# Exploring an antibody interface with an Asp23/Gls24 family protein

The antibody Fv studied here covers a mostly helical surface of its target, an Asp23/Gls24 family envelope stress response protein from Lachnospiraceae. Hydrophobic side chains there lie among polar and charged ones. Structures and binding effects alike are computed, and none has been tested experimentally.

Target: MNTNEAKNIGEIYIADEVVSAVAGLAALEVEGVKAVAGKPSENFNSKHAYKKVKVQVVGAFVYVDMSVDIKYGYSIPKVTRQIQEKVITALQNMIGLTCKEVNVRVVVAPDVV

Starting design: VH: DVQLQESGPSLVKPSQTLSLTCSVTGDSISRSAYSWIRKFPGNRLEYMGFVLGDVSIIYNPSLKSRISITRDTSKNQYYLDLNSVTTEDTATYYCANVFKLYWGQGTLVTVSA VL: DIVLTQSPATLSVTPGNSVSLSCRASQSINTNLHWYQQKSHESPRLLIKYASELASGIPSRFSGSGSGTDFTLSINSVETEDFGMYFCQQEHNFRMTFGGGTKLEIK

Structure prediction before any mutation:
């Protein structure tokens, strides 16, 4: 299969699995993120957890839903905002999709600082 | 903390397969995205392919008929095979982390009879 | 593919002076543009990410600006260790492309 540039919203050759992987890997780049998955019940230690981030692509737009495990001692609001920013940037820059939502569920509660 | 090191033969004969290894330390290759990039004499740079964790391999279309990128998560390594090389494939070959935007040290491969 | 055109090809400068290097994209890439320095026999070193964000450990005399199609790398008061090649990079649609480079050399 050729990499037929996913340049526009109507001709996306990039599977939803790739979109999910970009979103999940972008979240893993954020300081304080221990693990990423699609839902709280998933095995966060699985090498496949990050690519199970839920995505829904509608035209040029995408909705993202993920669950994250955050390292002890990090601020949930700050880490969550950084995740959203990283995911939005990665999907726009690498795939050309505009995020409508990036929903982040934290499964481990850090200390209040 | 993440380090990338390319390894493989420095001399390859025309029509043979160029095979290189990217060894990653300091993080799991399943947690990030990597690319193979080469720099020709004269300083022109060309990406060869993208690897998104352990999910997708996305090749530069100009190389698609000759290139294979594989991985071994147990060894934390990516591999590049470039078939049917000619002297025009003489270059310094790098692996690079796509999100952190840093590169290995590179390995010069000369294609010569 | 998105073509990145760097100018000038070579820039000669006396240490202590300031310079600006240009990278122009053939279509808008918003701020998805990164700058690297590469000295002889070394790996590329990230200077600026996303057009204007200074990379960790990079001296503040380096700065980046621009968006859309026109991007600039500025070096305020060039030091002797700054001589070498500079190139820009983008990765829209998994089609990573690079500029042709600007060689910064001593005048």
């Amino acid at each position: 299969m050729n990499t037929n540039e996913a340049k526009n919203i109507g001709e996306i050759y990039i599977a939803d699995e790739v979109v999910s992987a970009v979103a999940g890997l972008a979240a893993l780049e954020v300081e304080g993120v221990k693990a990423v998955a699609g839902k709280p019940s998933e095995n966060f230690n699985s090498k496949h957890a990050y690519k199970k981030v839920k995505v829904q692509v509608v035209g040029a737009f995408v909705y993202v839903d993920m669950s994250v495990d955050i390292k002890y001692g990090y601020s949930i609001p700050k880490v969550t905002r950084q995740i959203q920013e990283k995911v939005i940037t990665a999907l726009q820059n690498m795939i050309g999709l505009t995020c409508k939502e990036v929903n982040v569920r934290v499964v481990v509660a850090p200390d209040v600082v | 903390d993440v380090q990338l090191q390319e390894s493989g033969p420095s001399l390859v004969k025309p029509s043979q397969t160029l095979s290189l290894t990217c060894s990653v330390t300091g993080d799991s290759i399943s947690r990030s995205a990597y690319s193979w990039i080469r720099k020709f004499p004269g300083n022109r740079l060309e990406y060869m392919g993208f690897v998104l964790g352990d999910v997708s391999i996305i090749y530069n279309p100009s190389l698609k008929s000759r290139i294979s990128i594989t991985r071994d998560t147990s060894k934390n390594q990516y591999y590049l095979d470039l078939n049917s090389v000619t002297t025009e494939d003489t270059a310094t070959y790098y692996c690079a982390n796509v999100f952190k935007l840093y590169w290995g040290q590179g390995t010069l491969v000369t294609v010569s009879a | 593919d998105i073509v990145l055109t760097q100018s000038p090809a070579t820039l000669s400068v006396t240490p202590g002076n300031s310079v600006s290097l240009s990278c122009r994209a053939s279509q808008s890439i918003n701020t998805n543009l990164h700058w690297y320095q590469q000295k002889s026999h070394e790996s590329p070193r990230l200077l600026i990410k996303y057009a204007s964000e200074l990379a960790s450990g990079i001296p503040s005399r380096f700065s980046g600006s621009g968006s859309g199609t026109d991007f600039t790398l500025s070096i305020n008061s060039v030091e002797t260790e700054d001589f070498g090649m500079y190139f820009c990079q983008q990765e829209h649609n998994f089609r990573m492309t690079f500029g042709g480079g600007t060689k910064l050399e001593i005048k």

Numbering runs sequentially along each chain. Each step modifies the incumbent, the best design so far, and is compared with it.

## Step 1

Lysine in place of heavy-chain Gly53, with alanine in place of light-chain Phe94, brings a large predicted loss. Phe94 lies against target Ile14, Val18, Met94 and Ile95, while Gly53 skims target Leu25 and Tyr50. The variant cannot be placed reliably; lost hydrophobic contact or crowding by lysine could be responsible.

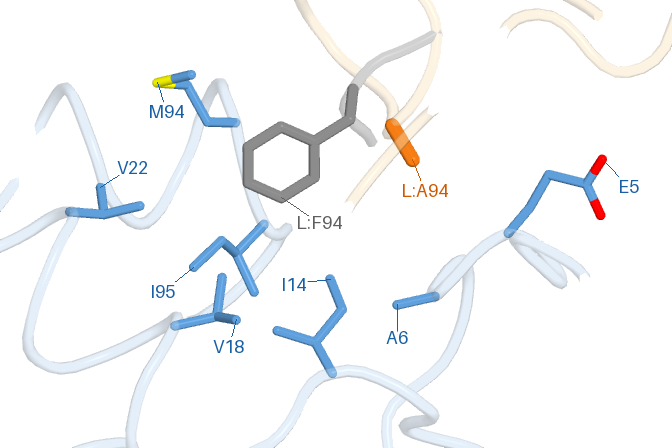
Light-chain Phe94 (old, gray) to alanine (new, orange), overlaid on the earlier pose, with target residues in blue, including Val18, Met94 and Ile95. Here and below, any dashes link polar atoms that lie close in one sampled model; only those that persist from model to model count as bonds in the text.

## Step 2

With lysine in place of light-chain Asn32, predicted affinity is lower. Both side chains rest against target Asn93, and heavy-chain Ile58 gains contact with target Ile12, so the contacts do not explain the decline.

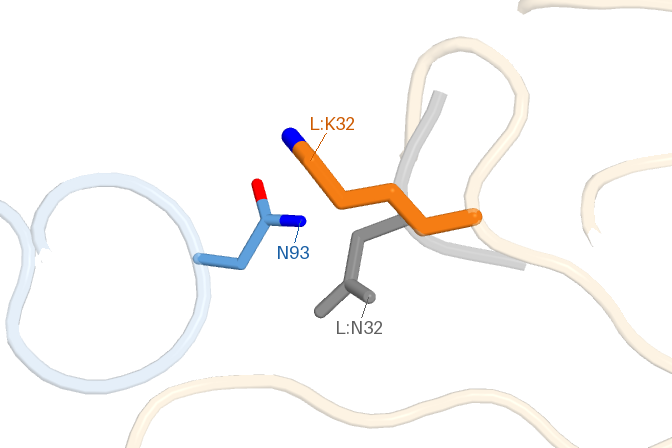
Light-chain Asn32 to lysine, beside target Asn93.

## Step 3

Histidine in place of heavy-chain Lys100 and valine in place of light-chain Asn93 have a strongly negative predicted effect. Lys100 forms a salt bridge with target Glu29, which a mostly neutral histidine would probably not sustain. Light-chain Asn93 hydrogen-bonds to target Met94, backbone to backbone. No dependable pose emerges, and either substitution may be responsible.

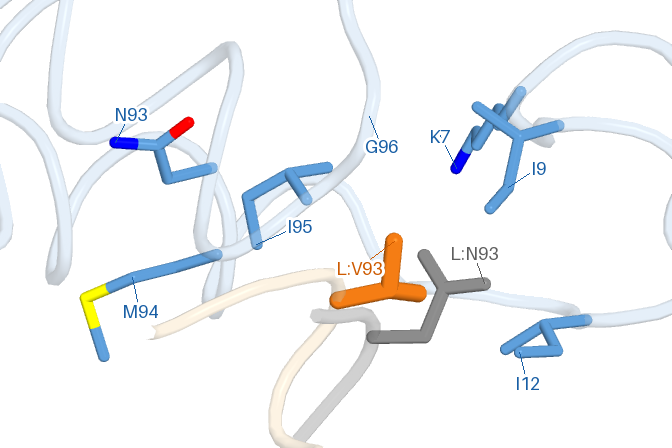
Light-chain Asn93 to valine, near target Met94 and Ile95.

## Step 4

Given histidine in place of heavy-chain Leu52 and leucine in place of heavy-chain Val55, the modelled interface deteriorates sharply. Leu52 meets target Val22, and Val55 sits among target Glu17, Ala21, Tyr50 and Lys51. The new binding position is uncertain, but added polarity or bulk may disturb this fit.

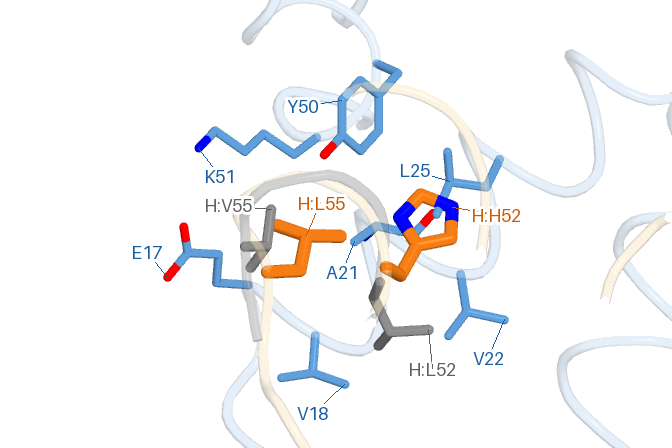
Heavy-chain Leu52 to histidine and Val55 to leucine, overlaid on the earlier pose near target Ala21, Val22 and Tyr50.

## Step 5

Tyrosines in place of heavy-chain Gly53 and Asp54 make predicted affinity much lower. Asp54 hydrogen-bonds to target Tyr50 and pairs with the charge of target Lys51. The variant has no trustworthy pose. The rings may crowd the loop, and losing glycine may restrict its shape.

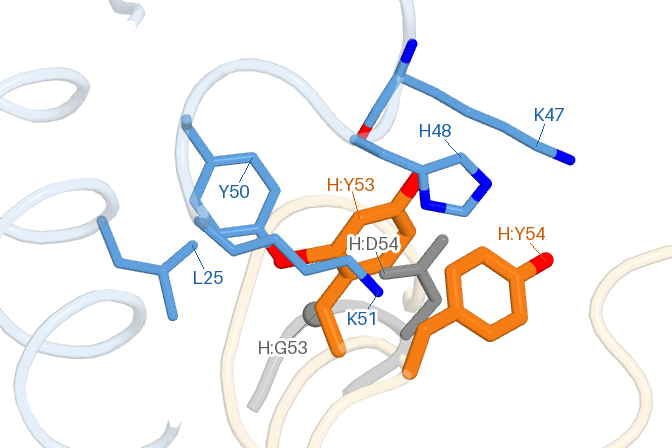
Heavy-chain Gly53 and Asp54 to tyrosines, near target Tyr50 and Lys51.

## Step 6

Arginine in place of heavy-chain Lys100, together with isoleucine in place of light-chain Glu91, yields a predicted gain and becomes the incumbent. Arginine keeps the salt bridge to target Glu29. Glu91 grazes target Asn93 and Met94, the isoleucine only Asn93, and heavy-chain Val55 loses target Ala21. Removing a charge beside methionine may help, although the substitutions cannot be credited separately.

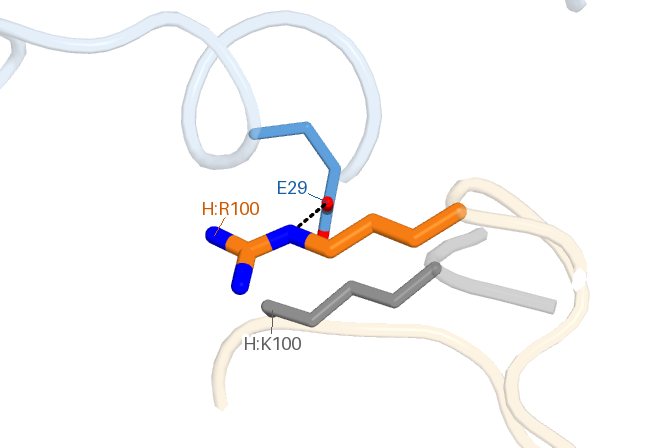
Heavy-chain Lys100 to arginine, beside target Glu29.

## Step 7

The predicted effect of methionine in place of heavy-chain Phe99 and leucine in place of light-chain Ile91 is negative. Methionine retains the ring's contacts with target Leu25, Ala26, Glu29 and Met94. Leucine sits more closely against target Asn93 and Met94, but light-chain Phe94 loses target Val22. A flexible side chain may fill the space less well than a ring.

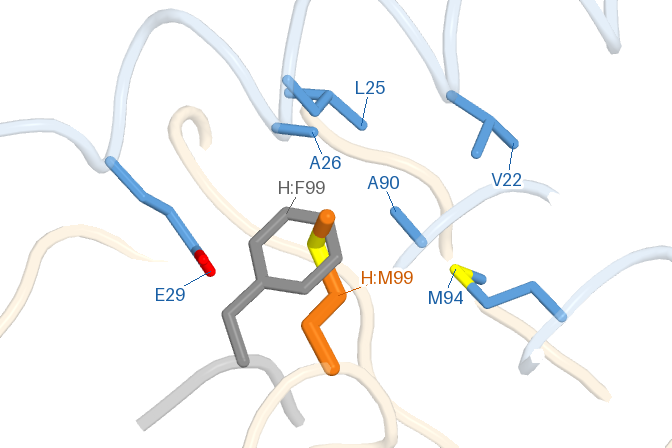
Heavy-chain Phe99 to methionine, among target Leu25, Ala26, Glu29 and Met94.

## Step 8

With aspartate in place of heavy-chain Ser30 and proline in place of heavy-chain Ser56, the modelled interface improves, and both are carried forward. Position 30 still only brushes target Leu25 and Tyr50, while proline gives up serine's faint contact with target Val18. The benefit may be indirect, perhaps through loop shape: heavy-chain Leu52 gains target Leu25, and heavy-chain Asp54 engages target His48 and Lys51, though heavy-chain Val55 draws away from that lysine.

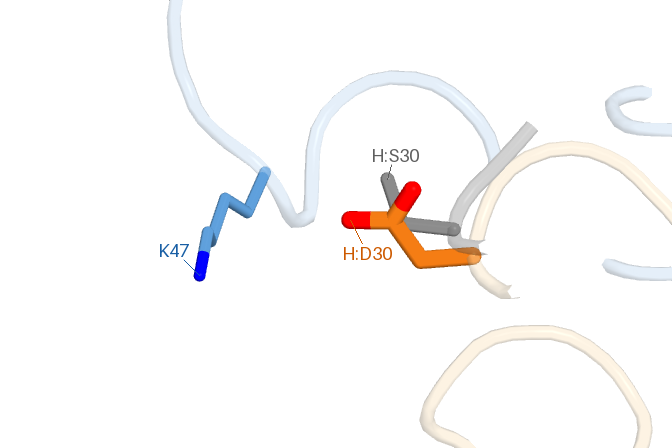
Heavy-chain Ser30 to aspartate, with target Lys47.

## Step 9

Isoleucine in place of light-chain Phe94 causes a large predicted loss. The ring spans target Val18, Val22, Met94 and Ile95, whereas isoleucine reaches only Met94. Backbone hydrogen bonds from light-chain positions 93 and 94 to that methionine also disappear. This lone substitution suggests that the site needs the ring's size and shape as well as hydrophobicity.

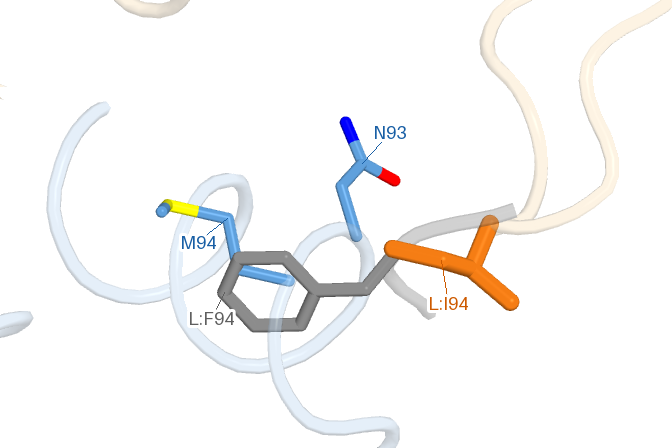
Light-chain Phe94 to isoleucine near target Asn93 and Met94, with the old binder overlaid on the new pose.

## Step 10

Predicted affinity is lower with methionine in place of heavy-chain Asp30 and serine in place of heavy-chain Arg31. Arginine's long side chain lies against target Leu28, which serine scarcely reaches, and methionine merely grazes target Leu25. The lost packing is a plausible cause, though not an isolated one.

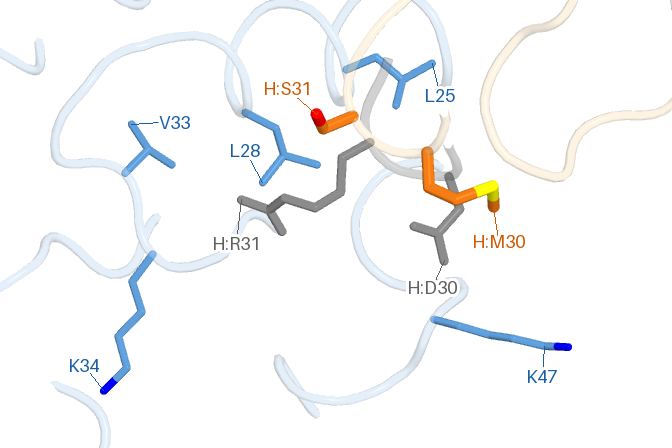
Heavy-chain Asp30 to methionine and Arg31 to serine, near target Leu25 and Leu28.

## Step 11

Arginine in place of heavy-chain Phe99, plus leucine in place of light-chain Phe94, makes the modelled interface deteriorate severely. Both rings contact target Met94 and neighboring hydrophobic residues. The variant's pose is unresolved, plausibly because one substitution puts charge on a largely nonpolar patch and the other shrinks a side chain.

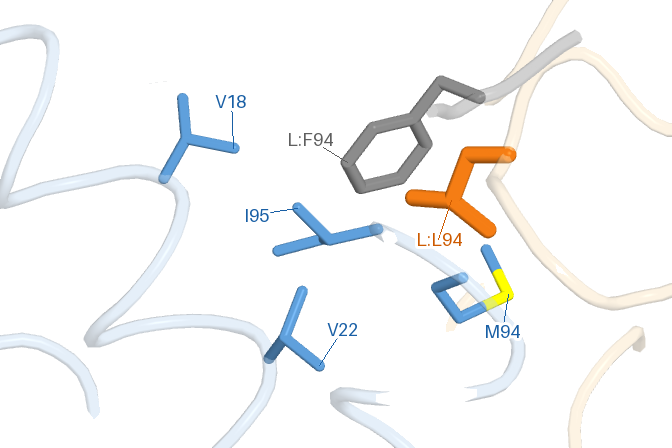
Light-chain Phe94 to leucine, overlaid on the earlier pose near target Val18, Val22, Met94 and Ile95.

## Step 12

Leucine in place of heavy-chain Asp54 leaves predicted affinity about the same, so the incumbent stays. Side-chain hydrogen bonds to target His48 and Tyr50 go, as does the salt bridge to target Lys51. Leucine keeps the backbone bond to Tyr50 and leans on target Lys47 and His48, while light-chain Asn93 and Arg95 gain target Ile12. New packing apparently offsets the polar losses.

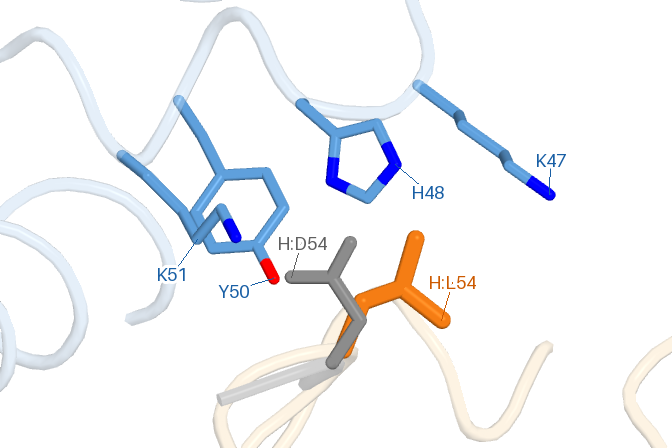
Heavy-chain Asp54 to leucine, beside target Lys47, His48, Tyr50 and Lys51.

## Step 13

For phenylalanine in place of heavy-chain Ile58 and arginine in place of light-chain Tyr50, the predicted effect is strongly negative. The isoleucine lightly touches target Val18, and the tyrosine covers target Thr89 and Asn93. Without a reliable new pose, bulk at one site cannot be distinguished from charge at the other as the cause.

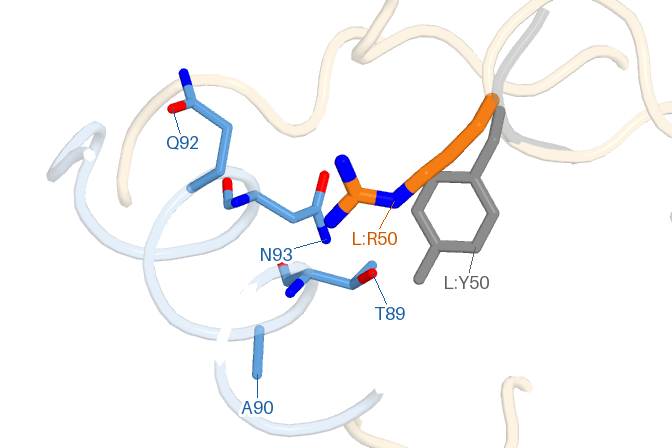
Light-chain Tyr50 to arginine, overlaid on the earlier pose near target Thr89 and Asn93.

## Step 14

Asparagine in place of light-chain Tyr50 gives higher predicted affinity and a new incumbent. Packing against target Thr89 and Asn93 gives way to a hydrogen bond with Asn93, suggesting that a compact, neutral amide suits this polar spot. Elsewhere, light-chain Arg95 gains target Ile12, and heavy-chain Arg100 loses its packing against target Glu29.

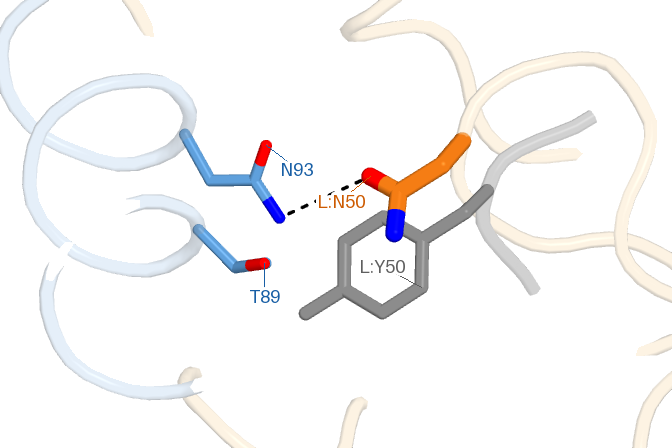
Light-chain Tyr50 to asparagine, beside target Thr89 and Asn93.

## Step 15

Alanines in place of heavy-chain Ser32 and Val55 produce a large predicted loss. Serine's hydrogen bond to target Glu29 vanishes with its hydroxyl, and heavy-chain Leu52 loses target Ala21, Val22 and Leu25. These losses seem to outweigh a new backbone bond from Ala55 to target Tyr50 and added light-chain contacts with target Gln92 and Ile14.

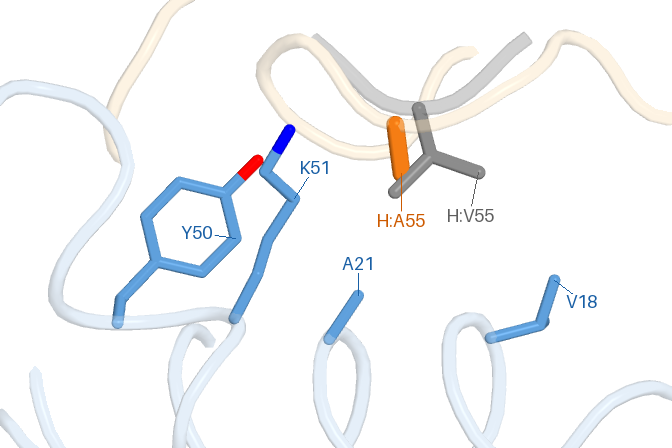
Heavy-chain Val55 to alanine, near target Val18, Ala21, Tyr50 and Lys51.

## Step 16

With tryptophan in place of heavy-chain Phe50 and glutamate in place of light-chain Asn50, the modelled interface deteriorates. Each keeps its predecessor's contact, tryptophan with target Met94 and glutamate with target Asn93. However, heavy-chain Leu52 loses target Ala21 and Val22, and heavy-chain Val98 loses target Met94. The larger ring may displace its neighbors, or the added charge may be costly.

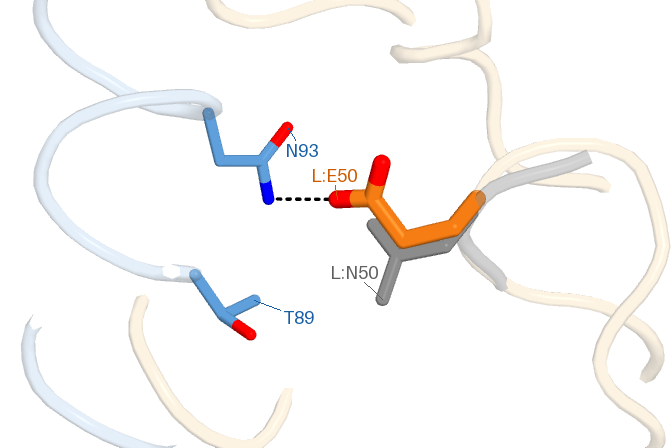
Light-chain Asn50 to glutamate, beside target Thr89 and Asn93.

## Step 17

Methionine in place of heavy-chain Val98 has an essentially neutral predicted effect and is not kept. Both residues touch target Met94, suggesting room for either hydrophobic shape. Light-chain Asn32 adds a hydrogen bond to the backbone of target Gln92, without evident benefit.

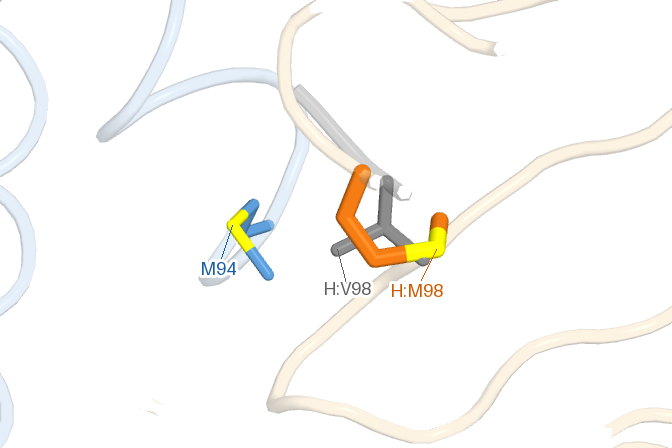
Heavy-chain Val98 to methionine, beside target Met94.

## Step 18

Glycine in place of heavy-chain Asp27 and phenylalanine in place of light-chain Asn30 leave predicted affinity little changed, and the incumbent stands. Glycine removes a negative charge near target Glu29, while phenylalanine, like asparagine, only skims target Gln92. Light-chain Asn32 gains target Gln92 and light-chain Phe94 gains target Ile14, but heavy-chain Leu52 loses target Ala21, so small effects may cancel.

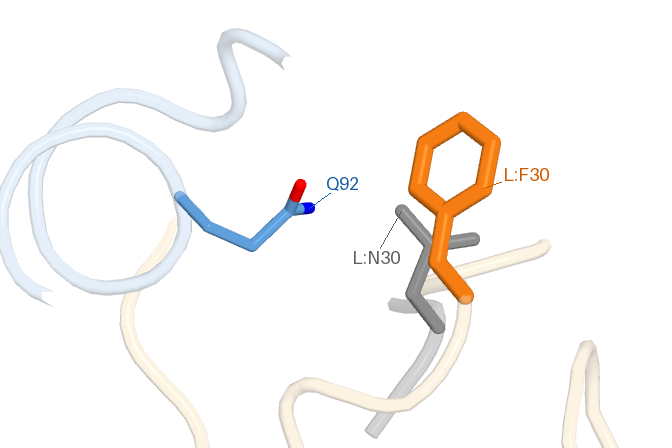
Light-chain Asn30 to phenylalanine, near target Gln92.

## The resulting design

The best design comes from step 14 and carries heavy-chain Asp30, Pro56 and Arg100 with light-chain Asn50 and Ile91. Its interface is confidently modelled and represents a large predicted gain over the start.

Final design: VH: DVQLQESGPSLVKPSQTLSLTCSVTGDSIDRSAYSWIRKFPGNRLEYMGFVLGDVPIIYNPSLKSRISITRDTSKNQYYLDLNSVTTEDTATYYCANVFRLYWGQGTLVTVSA VL: DIVLTQSPATLSVTPGNSVSLSCRASQSINTNLHWYQQKSHESPRLLIKNASELASGIPSRFSGSGSGTDFTLSINSVETEDFGMYFCQQIHNFRMTFGGGTKLEIK

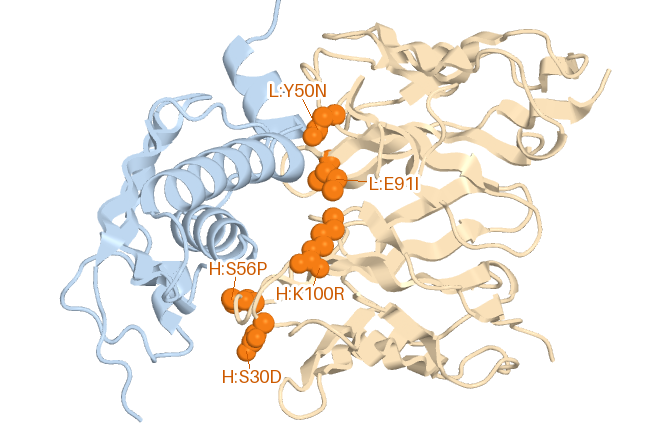
The final complex, with the target pale blue, the binder pale orange and side chains that differ from the start as orange spheres.

## What this target wants

The predictions favor hydrophobic coverage of target Met94 and the helix bearing Val18, Val22 and Leu25. Phenylalanine at light-chain 94 has the clearest support. Heavy-chain Phe99 and Leu52 also appear central, though they were changed only in paired substitutions.

Around this core, the models favor a positive side chain at heavy-chain 100 and a hydroxyl at heavy-chain 32 for target Glu29, a long side chain at heavy-chain 31 for target Leu28, and a small neutral amide at light-chain 50 for target Asn93. Light-chain 93 and 94 should keep their backbone bonds to target Met94. Heavy-chain 54 accepts aspartate or leucine, and heavy-chain 98 valine or methionine.

The predictions argue against shrinking light-chain Phe94 or putting lysine at light-chain 32. Less certainly, they discourage replacing heavy-chain Gly53 with a large residue, introducing charge into the hydrophobic core, or pulling heavy-chain Leu52 away from the target helix.